# Substitutions in a nanobody against a DUF1758 domain-containing protein

The nanobody covered a surface of helices and adjoining loops on a DUF1758 domain-containing protein from Trichonephila clavata. Nothing described here was made or assayed: all structures and binding effects are computed predictions.

Target sequence: MNAVKQRRTAIRGAFTKSANNLEDLLSSELSDVKFDEIEVTLEQLSVKFKQLKECDDQVHDLLQQEKCSQDIYEKEYLSYEKYEDRFIALKTKVNRITKPLSNEDGSSKNTQFTESVPHLKLPEIELRKFDGNPKE

Starting nanobody: QVQLVETGGGLVQPGGSLKLSCAASGSSFGSVRAGWYRQAPGKQRELVATMVFTRTLASEDSVKGRFTISRDNAKNTVYLQMNSLKPEDTAVYYCNALYLKNLDDDYWGQGTQVTVSS

Folding the sequences together gives this model.
């Protein structure tokens, strides 16, 4: 229990630092250089969140083995949920920037990017799809 | 509050050119993402071209090589240069913008009519 919680505390610290950095980048002046940094920082945040989920799964398993009260179990789950909510909120903000609006009502048409037009090389935060099924 | 105003629409013959402008007021910063959409009668609104910062992010295949999105951040204005216009380009053209200070809401202009006809 204590070793898992110590590791979790360190990872929570690293997650919070990366999340604060991403929020600062999202508040700063526009540049293409800062946009690349935003994408990298979100990737780093995703790695930390995955590590947190692993730690919280172990804590929840140990709490079940110890037959702790329902209140303790729920408190631990709500604590994890705060980190998940923050991660989803930041990911959503980055996707708002990088993902152009498709057709509003789900109709679709293939739209092709061309190499003759400069565009952002996005990681797969949300795969860029003009072909989701957007109708143009 | 941000307002977007499109200008430059009108009637043009096939093969002609138009340049649309989208001037933004009510923000001291440029948009992080800007785009042009169009809606023909009886059809869904479709993406024409979009850019993030100074990079063109996407353009629709049927307008590739004919339409160019650009911006002038000093004038807080986004442009769509439309060349070699065809009757199928007839639509209402809307500009769209997203701002870092308000990532929850896109802003839309009221639209400008482009009609390509003999």
């Amino acid at each position: 229990m204590n070793a898992v919680k110590q590791r979790r505390t360190a990872i929570r610290g690293a997650f919070t630092k990366s999340a604060n950095n991403l929020e600062d980048l999202l508040s700063s002046e526009l540049s293409d250089v800062k946009f690349d940094e935003i994408e990298v920082t979100l990737e780093q945040l995703s790695v930390k969140f995955k590590q947190l989920k692993e730690c919280d799964d172990q804590v929840h398993d140990l709490l079940q083995q110890e037959k702790c009260s329902q209140d303790i179990y729920e408190k631990e789950y709500l604590s994890y949920e705060k980190y998940e909510d923050r991660f989803i909120a930041l990911k959503t903000k980055v996707n708002r920037i990088t993902k152009p609006l498709s057709n509003e009502d789900g109709s679709s048409k293939n739209t092709q990017f061309t190499e003759s037009v400069p565009h952002l090389k996005l990681p797969e935060i949300e795969l860029r799809k003009f072909d989701g099924n957007p109708k143009e | 509050q941000v307002q977007l105003v499109e200008t430059g629409g009108g009637l043009v013959q096939p093969g002609g050119s138009l340049k649309l402008s989208c001037a933004a007021s009510g923000s001291s910063f440029g948009s992080v993402r800007a785009g042009w959409y169009r809606q023909a009668p009886g059809k869904q609104r479709e993406l024409v071209a979009t850019m993030v910062f100074t990079r063109t992010l996407a353009s629709e295949d049927s307008v590739k090589g004919r339409f160019t999105i650009s911006r002038d951040n000093a004038k807080n204005t986004v442009y769509l240069q439309m060349n070699s216009l065809k009757p199928e380009d007839t639509a209402v053209y809307y500009c769209n913008a997203l701002y870092l200070k308000n990532l929850d809401d896109d802003y839309w202009g009221q639209g400008t009519q482009v009609t390509v006809s003999s």

Numbering is sequential along each chain and follows no antibody scheme. The target offered an acidic edge (D32, D36), nonpolar side chains (L30, I97, P100, L101) and the basic R96. Among the binder's variable loops, CDR2 met the acidic edge, while CDR1 and CDR3 lay around target L30, R96 and I97. Binder framework residues covered target P100 and L101.

Each mutant was compared with the reference, the best design up to that point, initially the starting nanobody.

## T56V + L57G + A58Y

T56V + L57G + A58Y left computed binding about level, and the reference stood. Binder positions 56 and 58 had no steady target contact before or after, while glycine gave up the packing of binder L57 against target T98. The pose shifted and binder W108 left target L101, with little net effect.

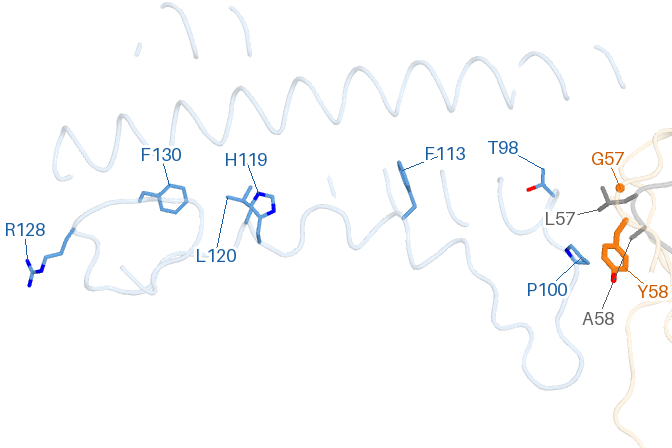
L57G and A58Y, with old side chains gray, new ones orange and target residues, including T98 and P100, blue. Dashes in these pictures mark polar contacts in a single prediction; the description keeps to bonds found in a majority of the models.

## R55S + L98P + D104N

R55S + L98P + D104N was disfavored by the calculation. Binder R55 had formed a salt bridge with target D36, while binder L98 packed against target R96 and binder D104 hydrogen-bonded to it through the backbone. The mutant could not be placed reliably, so a lost charge pair and a proline-distorted CDR3 are only possible causes.

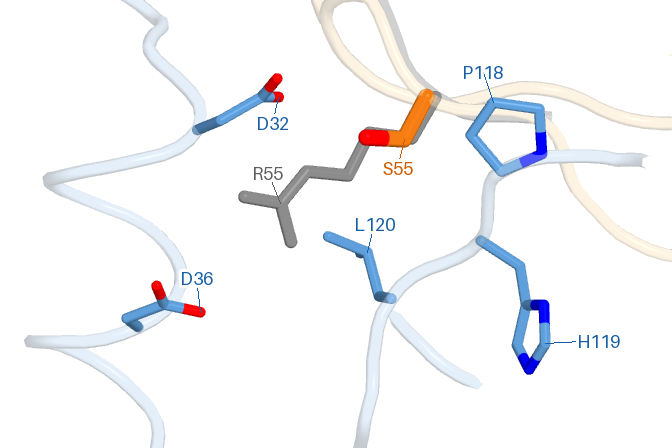
R55S laid onto the reference pose, near target D32 and D36.

## L57F

L57F made no appreciable difference to computed binding and was not kept. The binder's leucine had rested on target T98, but the mutant's pose was too uncertain to show where the larger ring went.

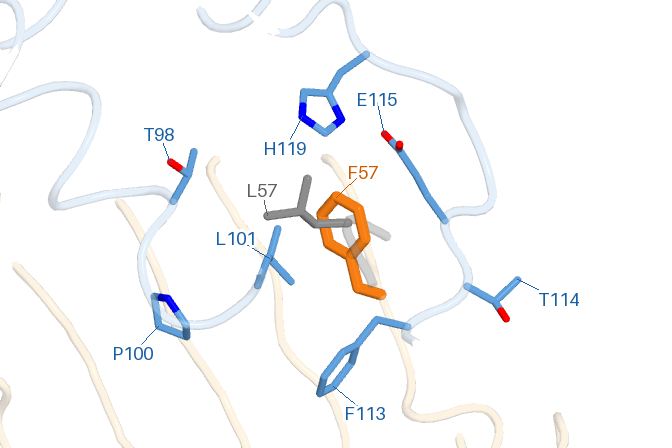
L57F with target T98, P100 and L101.

## G30V + A58F + D106Y

With G30V + A58F + D106Y, the modelled interaction got weaker. Of the replaced binder residues, only D106 had steady contacts, pairing with target R96 and packing against target L101. Neutral tyrosine cannot form that salt bridge, a plausible cause, although no dependable pose emerged.

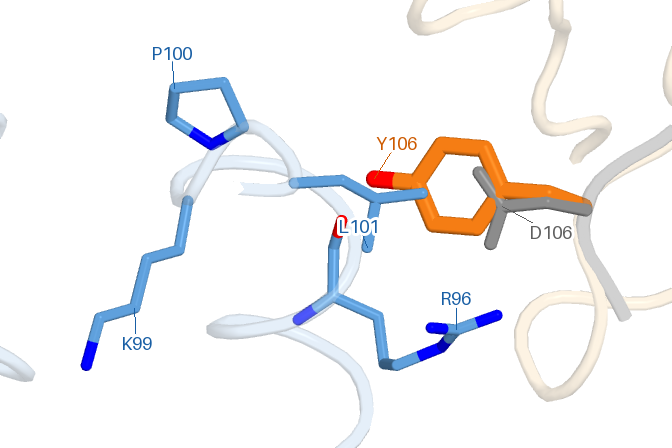
D106Y laid onto the reference pose, beside target R96 and L101.

## G30P

G30P raised computed binding and became the reference. Neither residue at this CDR1 position touched the target steadily, so contacts do not explain the gain. Proline restricts a backbone that glycine leaves flexible, and may have steadied the loop.

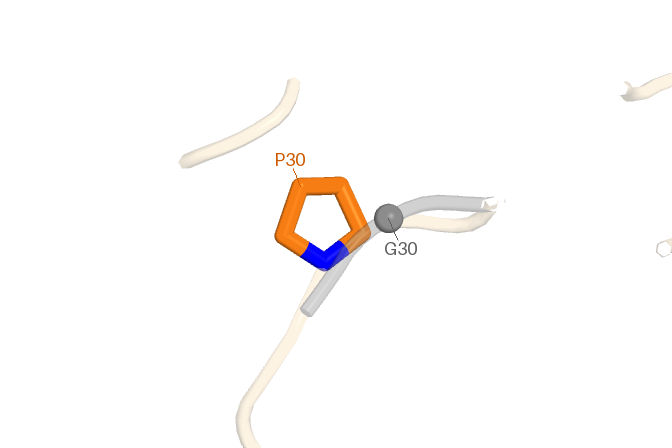
G30P, with no target residue close enough to draw.

## S59N + L98I + D104E

Computed binding went down with S59N + L98I + D104E. Binder S59 had no stable contact, whereas binder L98 and D104 both met target R96. Even modest changes in branching or length might disturb that fit, but the mutant's placement was unresolved.

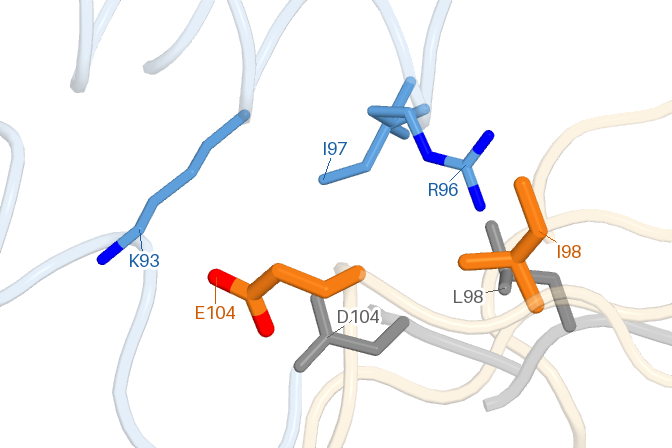
L98I and D104E near target K93, R96 and I97.

## V32A

V32A was favored by the calculation and carried forward with G30P. The binder's valine had packed against target L30 and I97; alanine only grazed that leucine. As the pose shifted, binder T54 gained a backbone hydrogen bond to target D32 and binder L100 reached target I97, while binder R33 lost a bond to the backbone of target K99. A smaller side chain may have let its neighbors settle better.

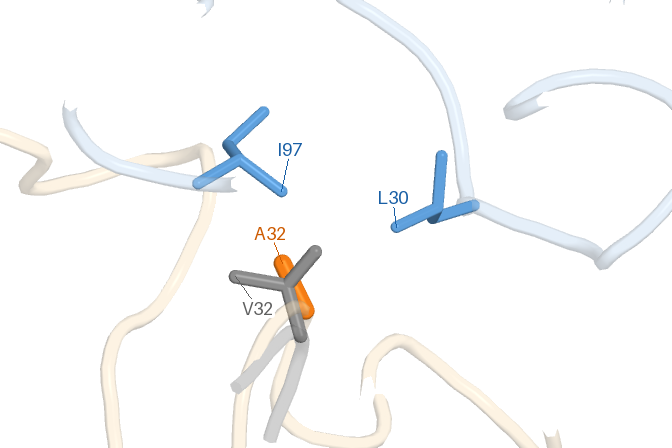
V32A with target L30 and I97.

## A32V + F53G + D105P

A32V + F53G + D105P made the modelled interaction much weaker. Besides undoing the favored alanine, it removed the binder ring lying against target L30 and S31, and put proline where binder D105 had brushed target R96. No reliable pose was found, and each substitution could have contributed.

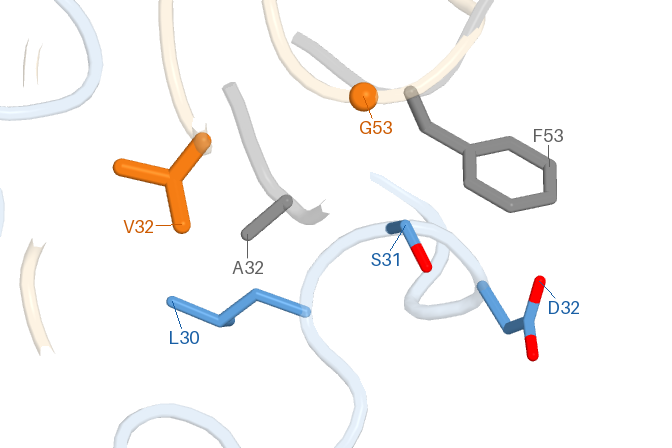
F53G and A32V near target L30, S31 and D32.

## A32T + T54V + R55P

The calculation strongly disfavored A32T + T54V + R55P. Binder T54 had hydrogen-bonded to target D32, and binder R55 had paired with target D36. Losing both hydroxyl and positive charge probably suited the acidic edge poorly, and threonine restored bulk at binder position 32. The new contacts could not be established.

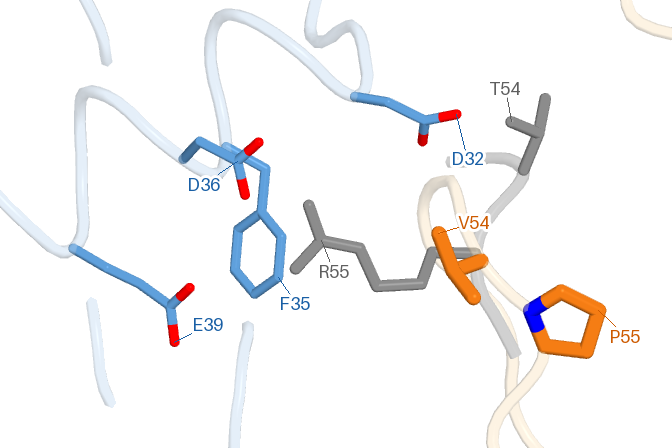
R55P and T54V laid onto the reference pose, by target D32, F35 and D36.

## R33K + T50K + D105F

Computed binding fell steeply with R33K + T50K + D105F. Binder R33 had bonded to the backbone of target R96 and, like binder T50, packed against target P100; binder D105 made only glancing contact. A long, charged lysine at binder position 50 may have fitted badly against the proline, though no trustworthy pose supported that reading.

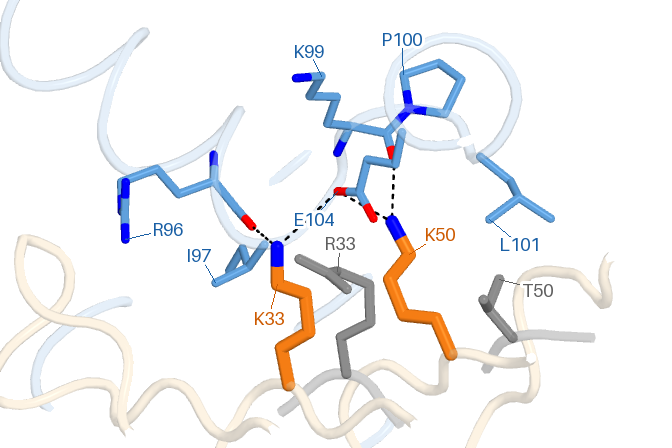
R33K and T50K near target R96, I97 and P100.

## F53V + T54S + L57T

F53V + T54S + L57T strengthened the modelled interaction, and all three joined the reference. Binder V53 still packed against target L30 and S31 and also met target D32, to which binder S54 retained threonine's hydrogen bonds. Binder position 57 lost its contact with target T98. Smaller side chains may have fitted the acidic edge more closely, but no substitution here was tested alone.

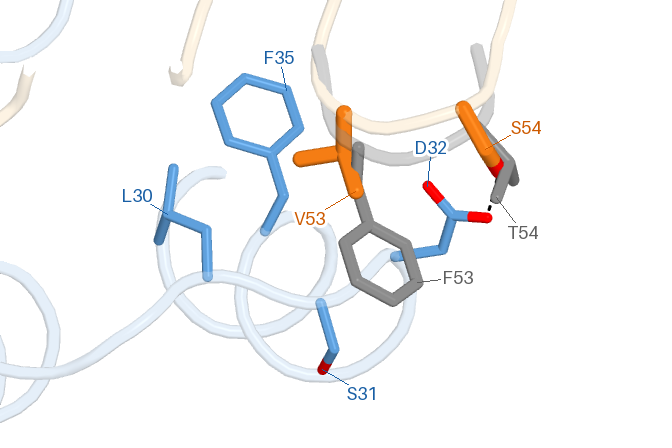
F53V and T54S with target L30, S31, D32 and F35.

## R33K + T50V + L103M

R33K + T50V + L103M lowered computed binding. Binder V50 and M103 kept their predecessors' contacts. Binder R33 had hydrogen-bonded to the target backbone at R96 and I97; lysine bonded at target R96 and K99, and packed against target I97 instead of P100. Arginine's flat guanidinium group may suit this stretch better, though the other substitutions could also have mattered.

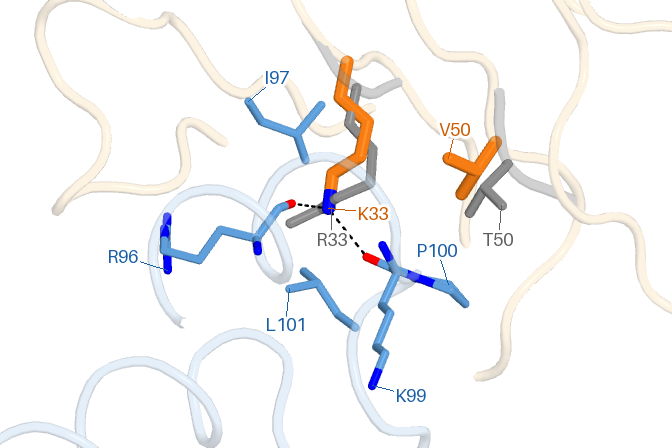
R33K and T50V with target R96, I97, K99 and P100.

## V53G + R55H + L103A

V53G + R55H + L103A was heavily disfavored by the calculation. In the reference, binder R55 bridged to target D32 and D36, binder V53 covered target L30 through D32, and binder L103 lay against target K93 and I97. The mutant's position was uncertain, but mostly neutral histidine and the trimmed side chains likely sacrificed both charge pairing and packing.

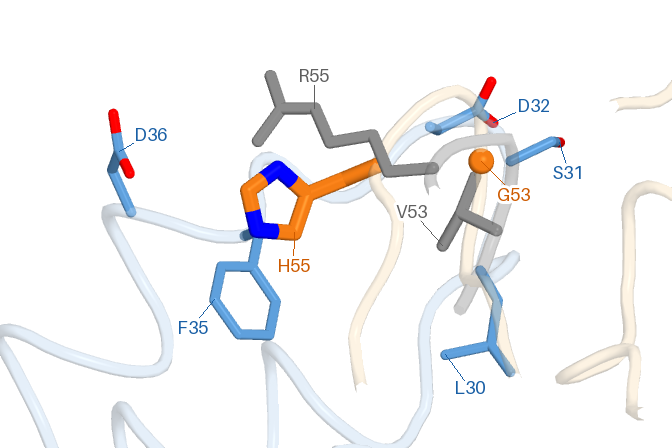
R55H and V53G near target L30, D32 and D36.

## F29L + P30R + D105S

With F29L + P30R + D105S, computed binding dropped sharply. Binder F29 had packed against target E29, while binder P30 and D105 only skimmed the target. Loss of the ring or of the previously favored proline might be responsible; there was no convincing pose to inspect.

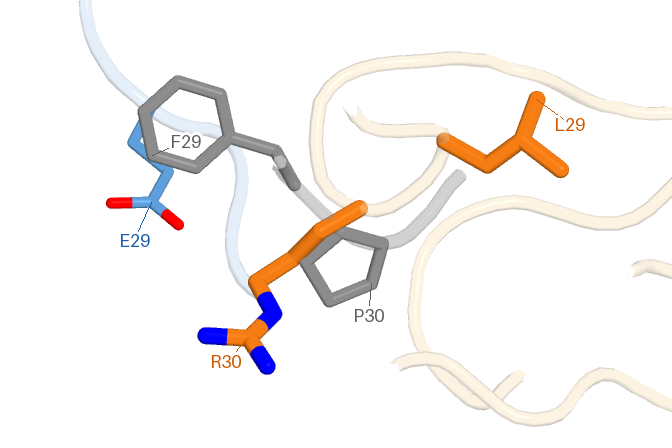
P30R and F29L beside target E29.

## A58Y + K101Q + D105E

The modelled interaction got stronger with A58Y + K101Q + D105E, which became the reference. Binder positions 58 and 101 remained without steady contacts. Where binder D105 had grazed target R96, glutamate packed against target Q112 and F113 and hydrogen-bonded to the latter's backbone. Its extra methylene may have supplied useful reach, although its effect was not isolated.

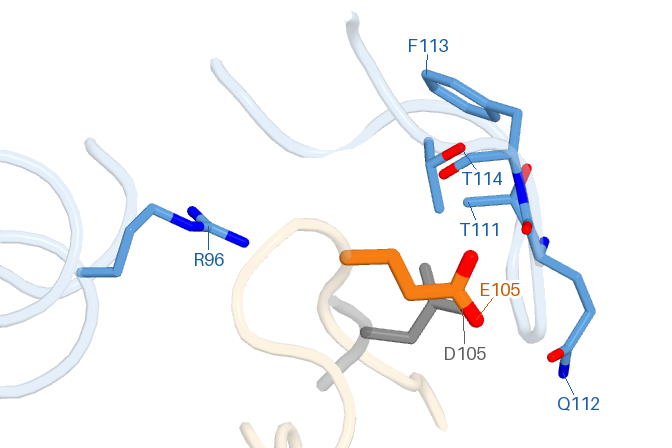
D105E with target R96, Q112 and F113.

## What the predictions favor for this target

The best design carried G30P + V32A + F53V + T54S + L57T + A58Y + K101Q + D105E. The calculation favored it greatly over the start, with moderate confidence in its interface.

Final nanobody: QVQLVETGGGLVQPGGSLKLSCAASGSSFPSARAGWYRQAPGKQRELVATMVVSRTTYSEDSVKGRFTISRDNAKNTVYLQMNSLKPEDTAVYYCNALYLQNLDEDYWGQGTQVTVSS

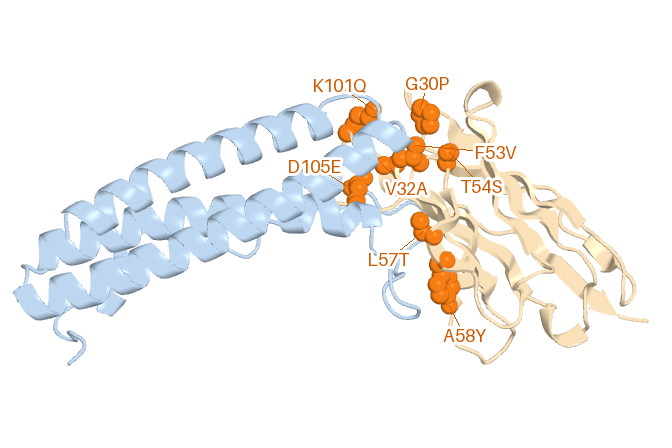
The final complex, with the target pale blue, the binder pale orange and side chains that differ from the start as orange spheres.

At the target's acidic D32 and D36, the predictions favor a binder with compact packing at 53, a small hydroxyl side chain at 54 and arginine at 55. Around target R96 and I97, they favor binder R33 for backbone hydrogen bonds, D106 for charge pairing, and L98 and L103 for packing. Binder Y37, L47, T50 and W108 cover target P100 and L101, and binder E105 extends the interface to target F113.

In CDR1, the predictions favor rigid P30 and small A32, the only gains traced to single substitutions. Binder position 57 appears tolerant. The warnings are inferred from combined mutants: avoid removing the binder's charges at 55 and 106, cutting away its packing at 53 or 103, or placing lysine at 33 or 50.